Client: The target is a PPOX class F420-dependent oxidoreductase from an Acidimicrobiia bacterium: MLTDKARRLAEGANYAVVSSVLPSGQPQSHVMWVDTDGSDILINTLEGRQKLKNMEANPLVTITIINGTDFFDWVEIRGRVTSIEDGEAATAHIDKLSEQYFGGPFGGPRSPRAILRIKPERIVEHEPG

The starting nanobody, numbered sequentially, is: QVQLQESGGGLVQPGGSLRLSCAASGSSVSLFTMGWYRQDPGKGRELVALIDIFGGTDYAGSVKGRFTISRDNAKNTVYLEMSSLKPEDTAVYYCNADITIEDEYREEFWGQGTQVTVSS

Consultant: Every structure and effect here comes from computational prediction rather than measurement.

Client: If the binder acquires Ile53 to Ala and Tyr105 to Met, which way does binding move?

Consultant: Downward, the prediction says, with no reliable pose. Ile53 in CDR2 only grazes target Phe71, whereas Tyr105 in CDR3 sits against target Met32, Trp33, Ile94 and Phe106 and hydrogen-bonds to the Trp33 and Asn44 backbones. Losing that ring and hydroxyl may matter more, but neither substitution is isolated.

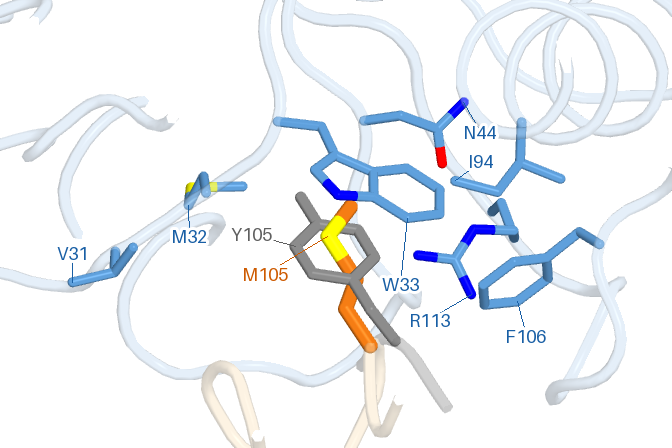
Tyr105 to Met near target Trp33 and Asn44, with the old side chain gray, the new orange and target residues blue. Here and below, any dashes link polar atoms that lie close in one sampled model; the description keeps to bonds found in a majority of the models.

Client: True or false: Phe109 to Trp weakens binding.

Consultant: True, as modelled. This CDR3 phenylalanine rests on target Phe102. The larger ring may not fit, though its placement is uncertain.

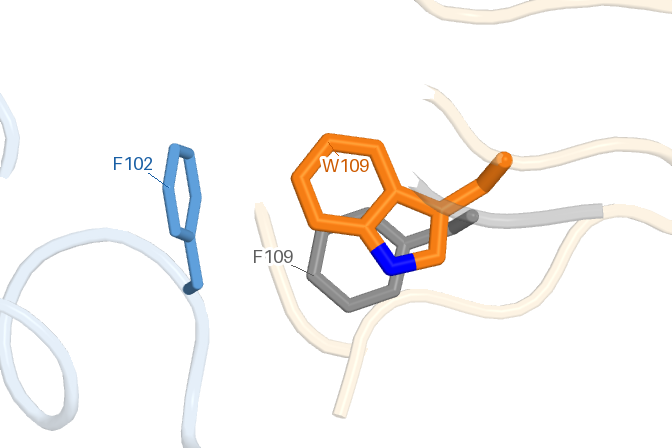
Phe109 to Trp beside target Phe102.

Client: How would you characterise Glu107 to Leu?

Consultant: Greatly impaired predicted binding, without a dependable pose. Glu107 in CDR3 lies against target Phe102 and Phe106 and hydrogen-bonds to the target's Gly107 backbone, which leucine's side chain cannot do.

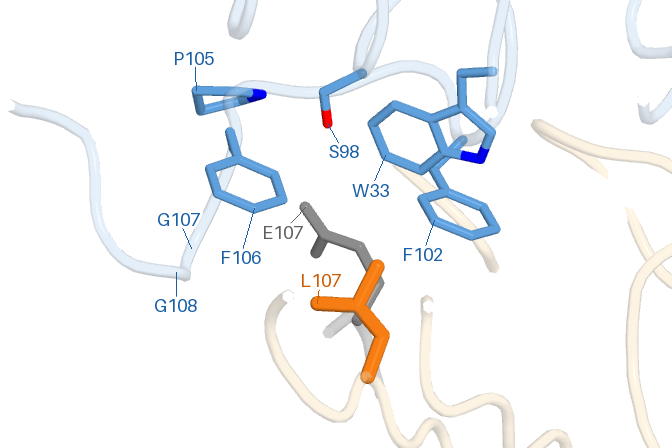
Glu107 to Leu near target Phe102, Phe106 and Gly107.

Client: Does Tyr105 to Ile help, hurt or do neither?

Consultant: It is predicted to hurt badly, leaving the complex unresolved. Isoleucine lacks the ring and hydroxyl, suggesting that the site around target Trp33 needs more than hydrophobicity.

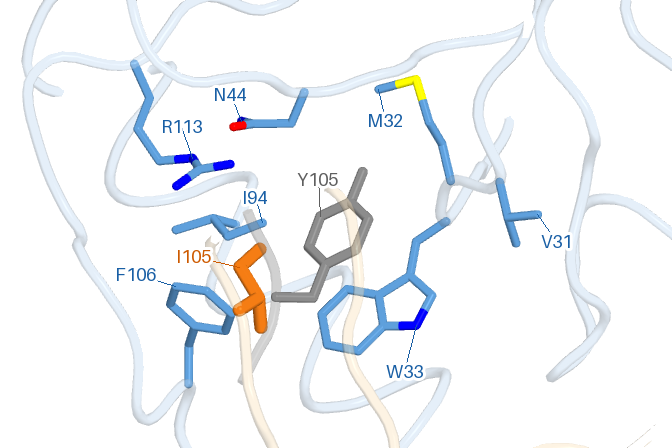
Tyr105 to Ile among target Met32, Trp33 and Phe106.

Client: Where would Arg106 to Gly send binding?

Consultant: Sharply downward in the prediction, with no settled pose. This CDR3 arginine only brushes target Phe106, Gly107 and Gly108, so contacts don't explain the drop. Glycine might loosen the loop.

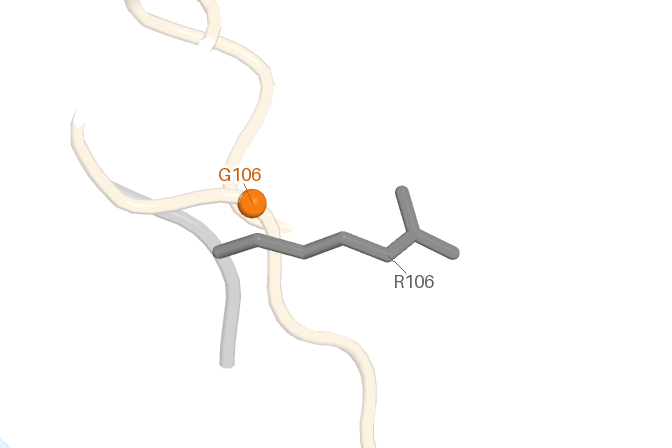
Arg106 to Gly, with no target residue close enough to draw.

Client: True or false: Ser27 to Gly binds less well.

Consultant: True, by prediction, and the pose is uncertain. Ser27 in CDR1 hydrogen-bonds to the backbone of target Tyr101 and touches target Phe102. Removing its hydroxyl probably costs an anchor.

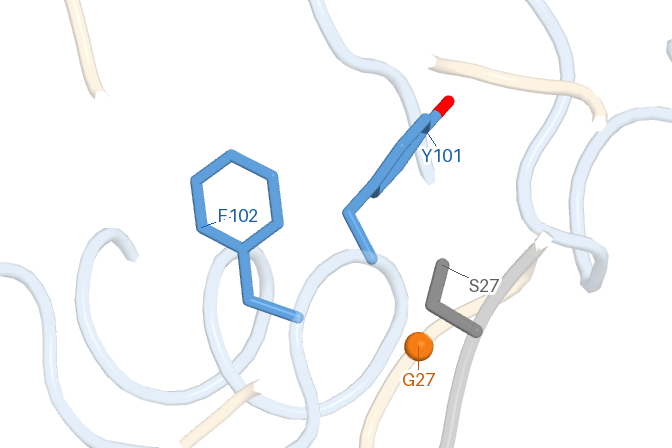
Ser27 to Gly beside target Tyr101 and Phe102.

Client: Characterise the outcome of Ser30 to Asn.

Consultant: Improved predicted binding, so this becomes the current lead. Asparagine keeps this CDR1 position's hydrogen bond to the target's Gly68 backbone, while binder Tyr105 loses contact with target Ile94. Neither explains the gain.

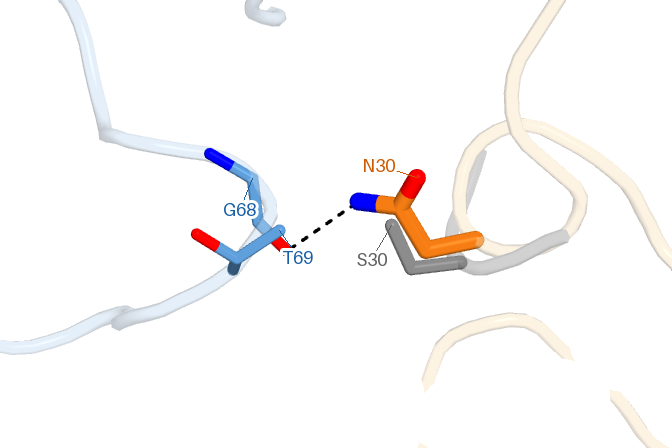
Ser30 to Asn beside target Gly68 and Thr69.

Client: Rate Glu107 to Gly: helps, hurts or neutral?

Consultant: It helps predicted binding and joins Asn30 in the current lead. Glycine loses the hydrogen bond to target Gly107 and only skims target Phe102. Binder Leu31 gains contact with target Tyr101, while binder Ile99 leaves target Tyr15. That bond therefore looks dispensable, and leucine's earlier problem may be its branched bulk.

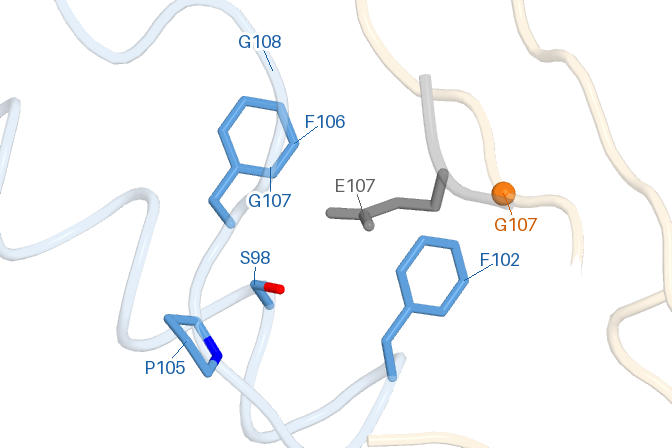
Glu107 to Gly near target Phe102 and Gly107.

Client: Suppose the current lead acquires Ser27 to Asp. Which way does binding go?

Consultant: Steeply down, as computed, with no trustworthy pose. Aspartate's side chain cannot donate serine's hydrogen bond, and its charge may be unwelcome beside the target's Tyr101 backbone.

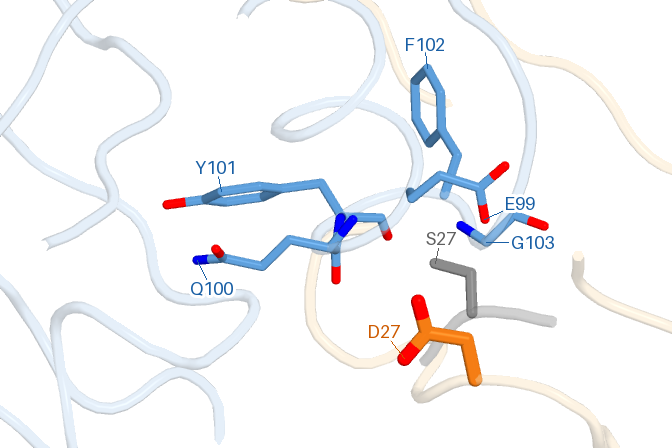
Ser27 to Asp near target Tyr101 and Phe102.

Client: True or false: Phe32 to Trp with Arg106 to Tyr weakens binding.

Consultant: True, and the predicted loss is large, with no clear pose. Phe32 in CDR1 leans on target Phe102, which binder Arg106 hardly reaches. Either new ring could crowd that area, but this round cannot separate them.

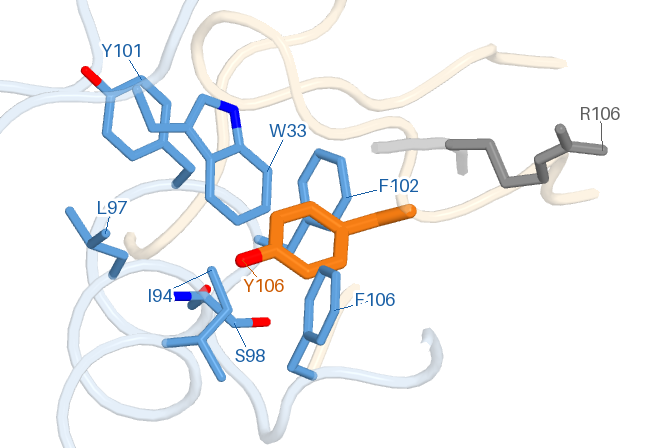
Arg106 to Tyr, laid onto the earlier pose, near target Trp33, Tyr101 and Phe102.

Client: What is the outcome of Gly26 to Val?

Consultant: Severely impaired binding is predicted. This CDR1 position loses its backbone hydrogen bond to target Gly103, and valine merely grazes target Tyr101. Binder Ser27 loses both its contacts, and binder Leu31 leaves target Ala13. Binder Ser28 gains a hydrogen bond to the target's Tyr101 backbone, and binder Glu104 a salt bridge to target Arg113, apparently without compensating. Valine's branching may distort the loop.

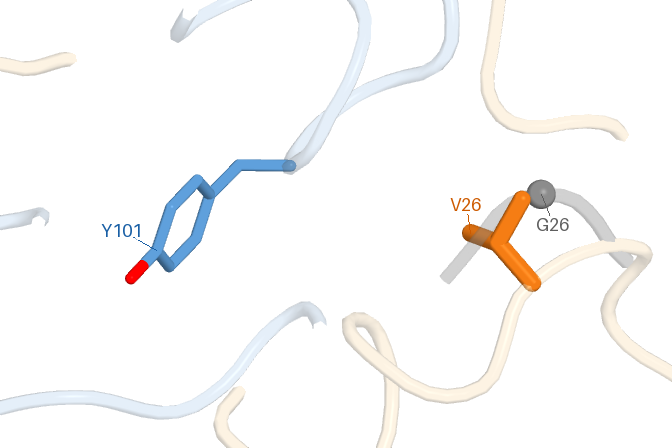
Gly26 to Val near target Tyr101, with the old binder laid onto the new pose.

Client: How do you rate Gly26 to Asn with Ser28 to Pro?

Consultant: The pair helps predicted binding, and both carry forward. Asn26 gives up the backbone bond to target Gly103 and touches the target only lightly. Pro28 nestles against target Ala13, where serine has no steady contact. Framework Gln1 gains contact with target Gly104 and a hydrogen bond to the target's Pro105 backbone. Proline may stiffen CDR1, but neither substitution earns sole credit.

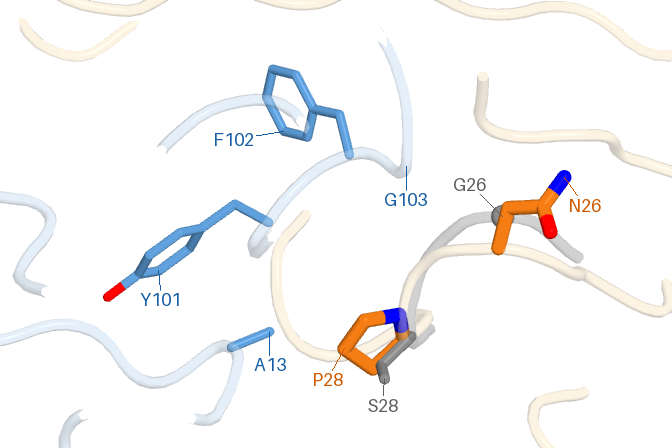
Gly26 to Asn and Ser28 to Pro near target Ala13 and Gly103.

Client: Where would Ser27 to His with Ile101 to Tyr take binding?

Consultant: Far downward, by prediction, with placement uncertain. Histidine replaces the small serine at target Tyr101, and tyrosine replaces a CDR3 isoleucine fitted against target Tyr15 and Val31. Either could be too bulky.

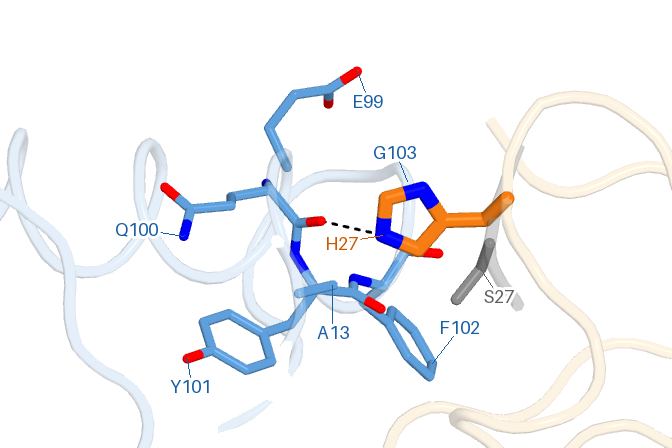
Ser27 to His near target Tyr101 and Phe102.

Client: True or false: Tyr105 to Thr binds less well than the current lead.

Consultant: True, far less well as modelled, and no convincing pose emerges. Threonine has a hydroxyl but is probably too short to reach the target's Trp33 and Asn44 backbones or fill the ring's space.

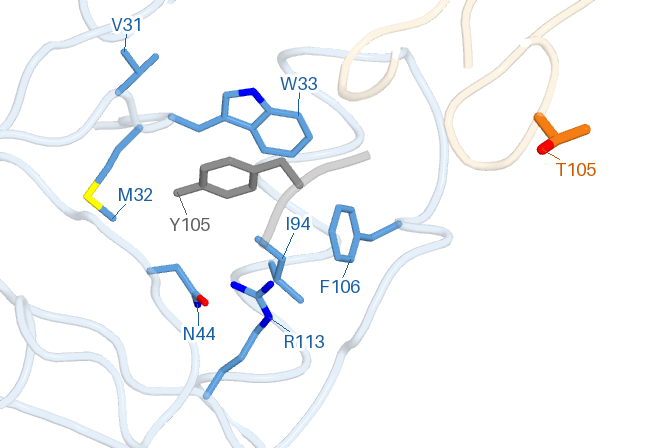
Tyr105 to Thr, laid onto the earlier pose, near target Trp33 and Asn44.

Client: Characterise Ser27 to Leu with Asp103 to Met.

Consultant: Heavily impaired predicted binding, with the arrangement unresolved. Leucine removes serine's hydrogen-bonding hydroxyl, while Asp103 in CDR3 only brushes target Leu46, Arg49 and Pro109. Either substitution could be responsible.

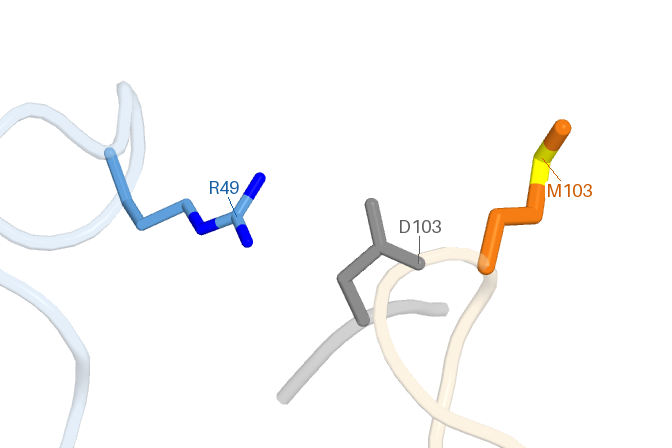
Asp103 to Met, laid onto the earlier pose, beside target Arg49.

Client: Rate Asp103 to Leu alone.

Consultant: It hurts predicted binding greatly and gives no reliable pose. Aspartate's light contacts don't explain that, but it forms a salt bridge with target Arg49 in the starting design, so its charge may still matter.

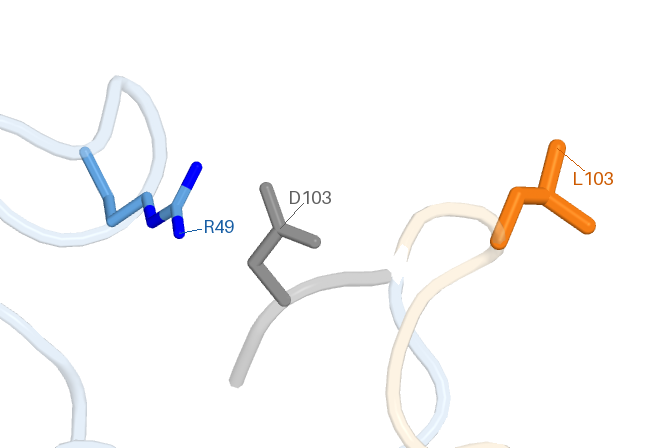
Asp103 to Leu, laid onto the earlier pose, beside target Arg49.

Client: With Asn26 to Gly and Ile99 to Ser, which way does binding move?

Consultant: Strongly downward in the prediction, with the pose in doubt. Asn26 only skims the target, whereas Ile99 in CDR3 presses on target Phe102. Losing that hydrophobic contact is a plausible cause, but glycine beside binder Pro28 could also contribute.

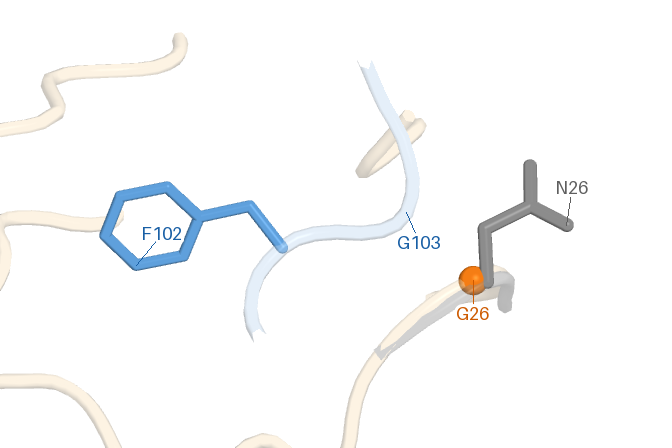
Asn26 to Gly near target Phe102 and Gly103.

Client: True or false: Ile53 to Leu weakens binding.

Consultant: False; it is expected to bind about as well, and the current lead keeps isoleucine. Leucine trades a glancing touch on target Phe71 for contact with target Tyr15, while binder Tyr105 loses its hydrogen bond to target Trp33. These changes may cancel.

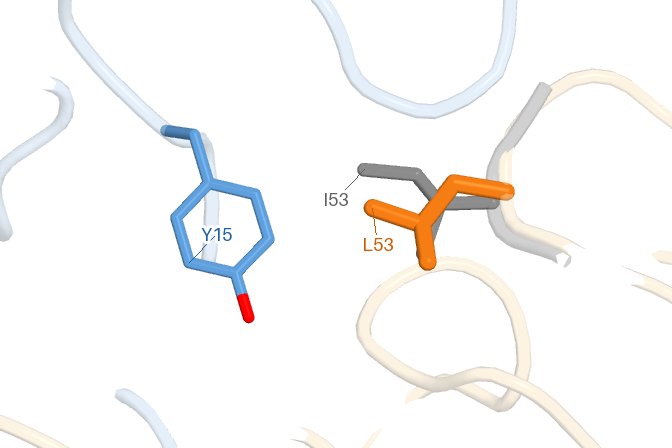
Ile53 to Leu beside target Tyr15.

Client: Which design comes out best overall?

Consultant: The one carrying Gly26 to Asn, Ser28 to Pro, Ser30 to Asn and Glu107 to Gly: QVQLQESGGGLVQPGGSLRLSCAASNSPVNLFTMGWYRQDPGKGRELVALIDIFGGTDYAGSVKGRFTISRDNAKNTVYLEMSSLKPEDTAVYYCNADITIEDEYRGEFWGQGTQVTVSS

Its predicted binding is far better than the starting design's, with moderate confidence in the modelled interface.

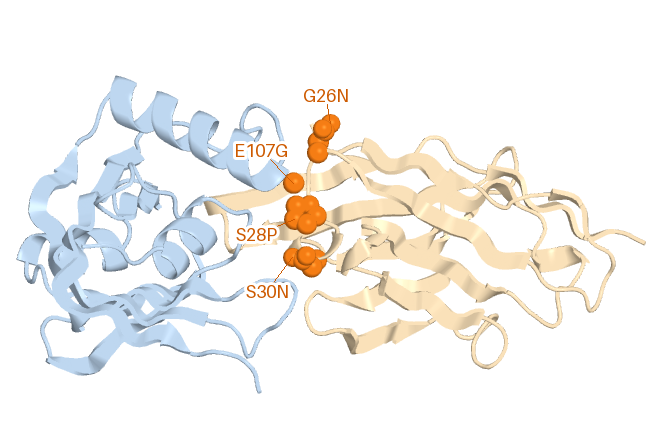
The final complex, with the target pale blue, the binder pale orange and the substituted side chains as orange spheres.

Client: What does this target want from a binder?

Consultant: The predictions favor hydrophobic cover for target Phe102, supplied by binder Val2, Phe32, Ile99 and Phe109, and for target Tyr15, supplied by binder Leu31 and Ile101. They favor tyrosine at binder position 105, combining a ring with hydrogen bonds, and a small hydrogen-bond donor, serine, at 27. Acidic residues appear to suit the target's basic patch, with binder Glu104 pairing with target Lys51 and binder Asp103 near target Arg49.

Elsewhere in the binder, they favor Asn30, Gly107, and Asn26 together with Pro28. They disfavor replacing Ser27 or Tyr105, enlarging Phe109 to Trp, and placing valine at 26 or leucine at 107. Even Asp103 and Arg106 are best kept, since light contact does not mean a residue is free to change.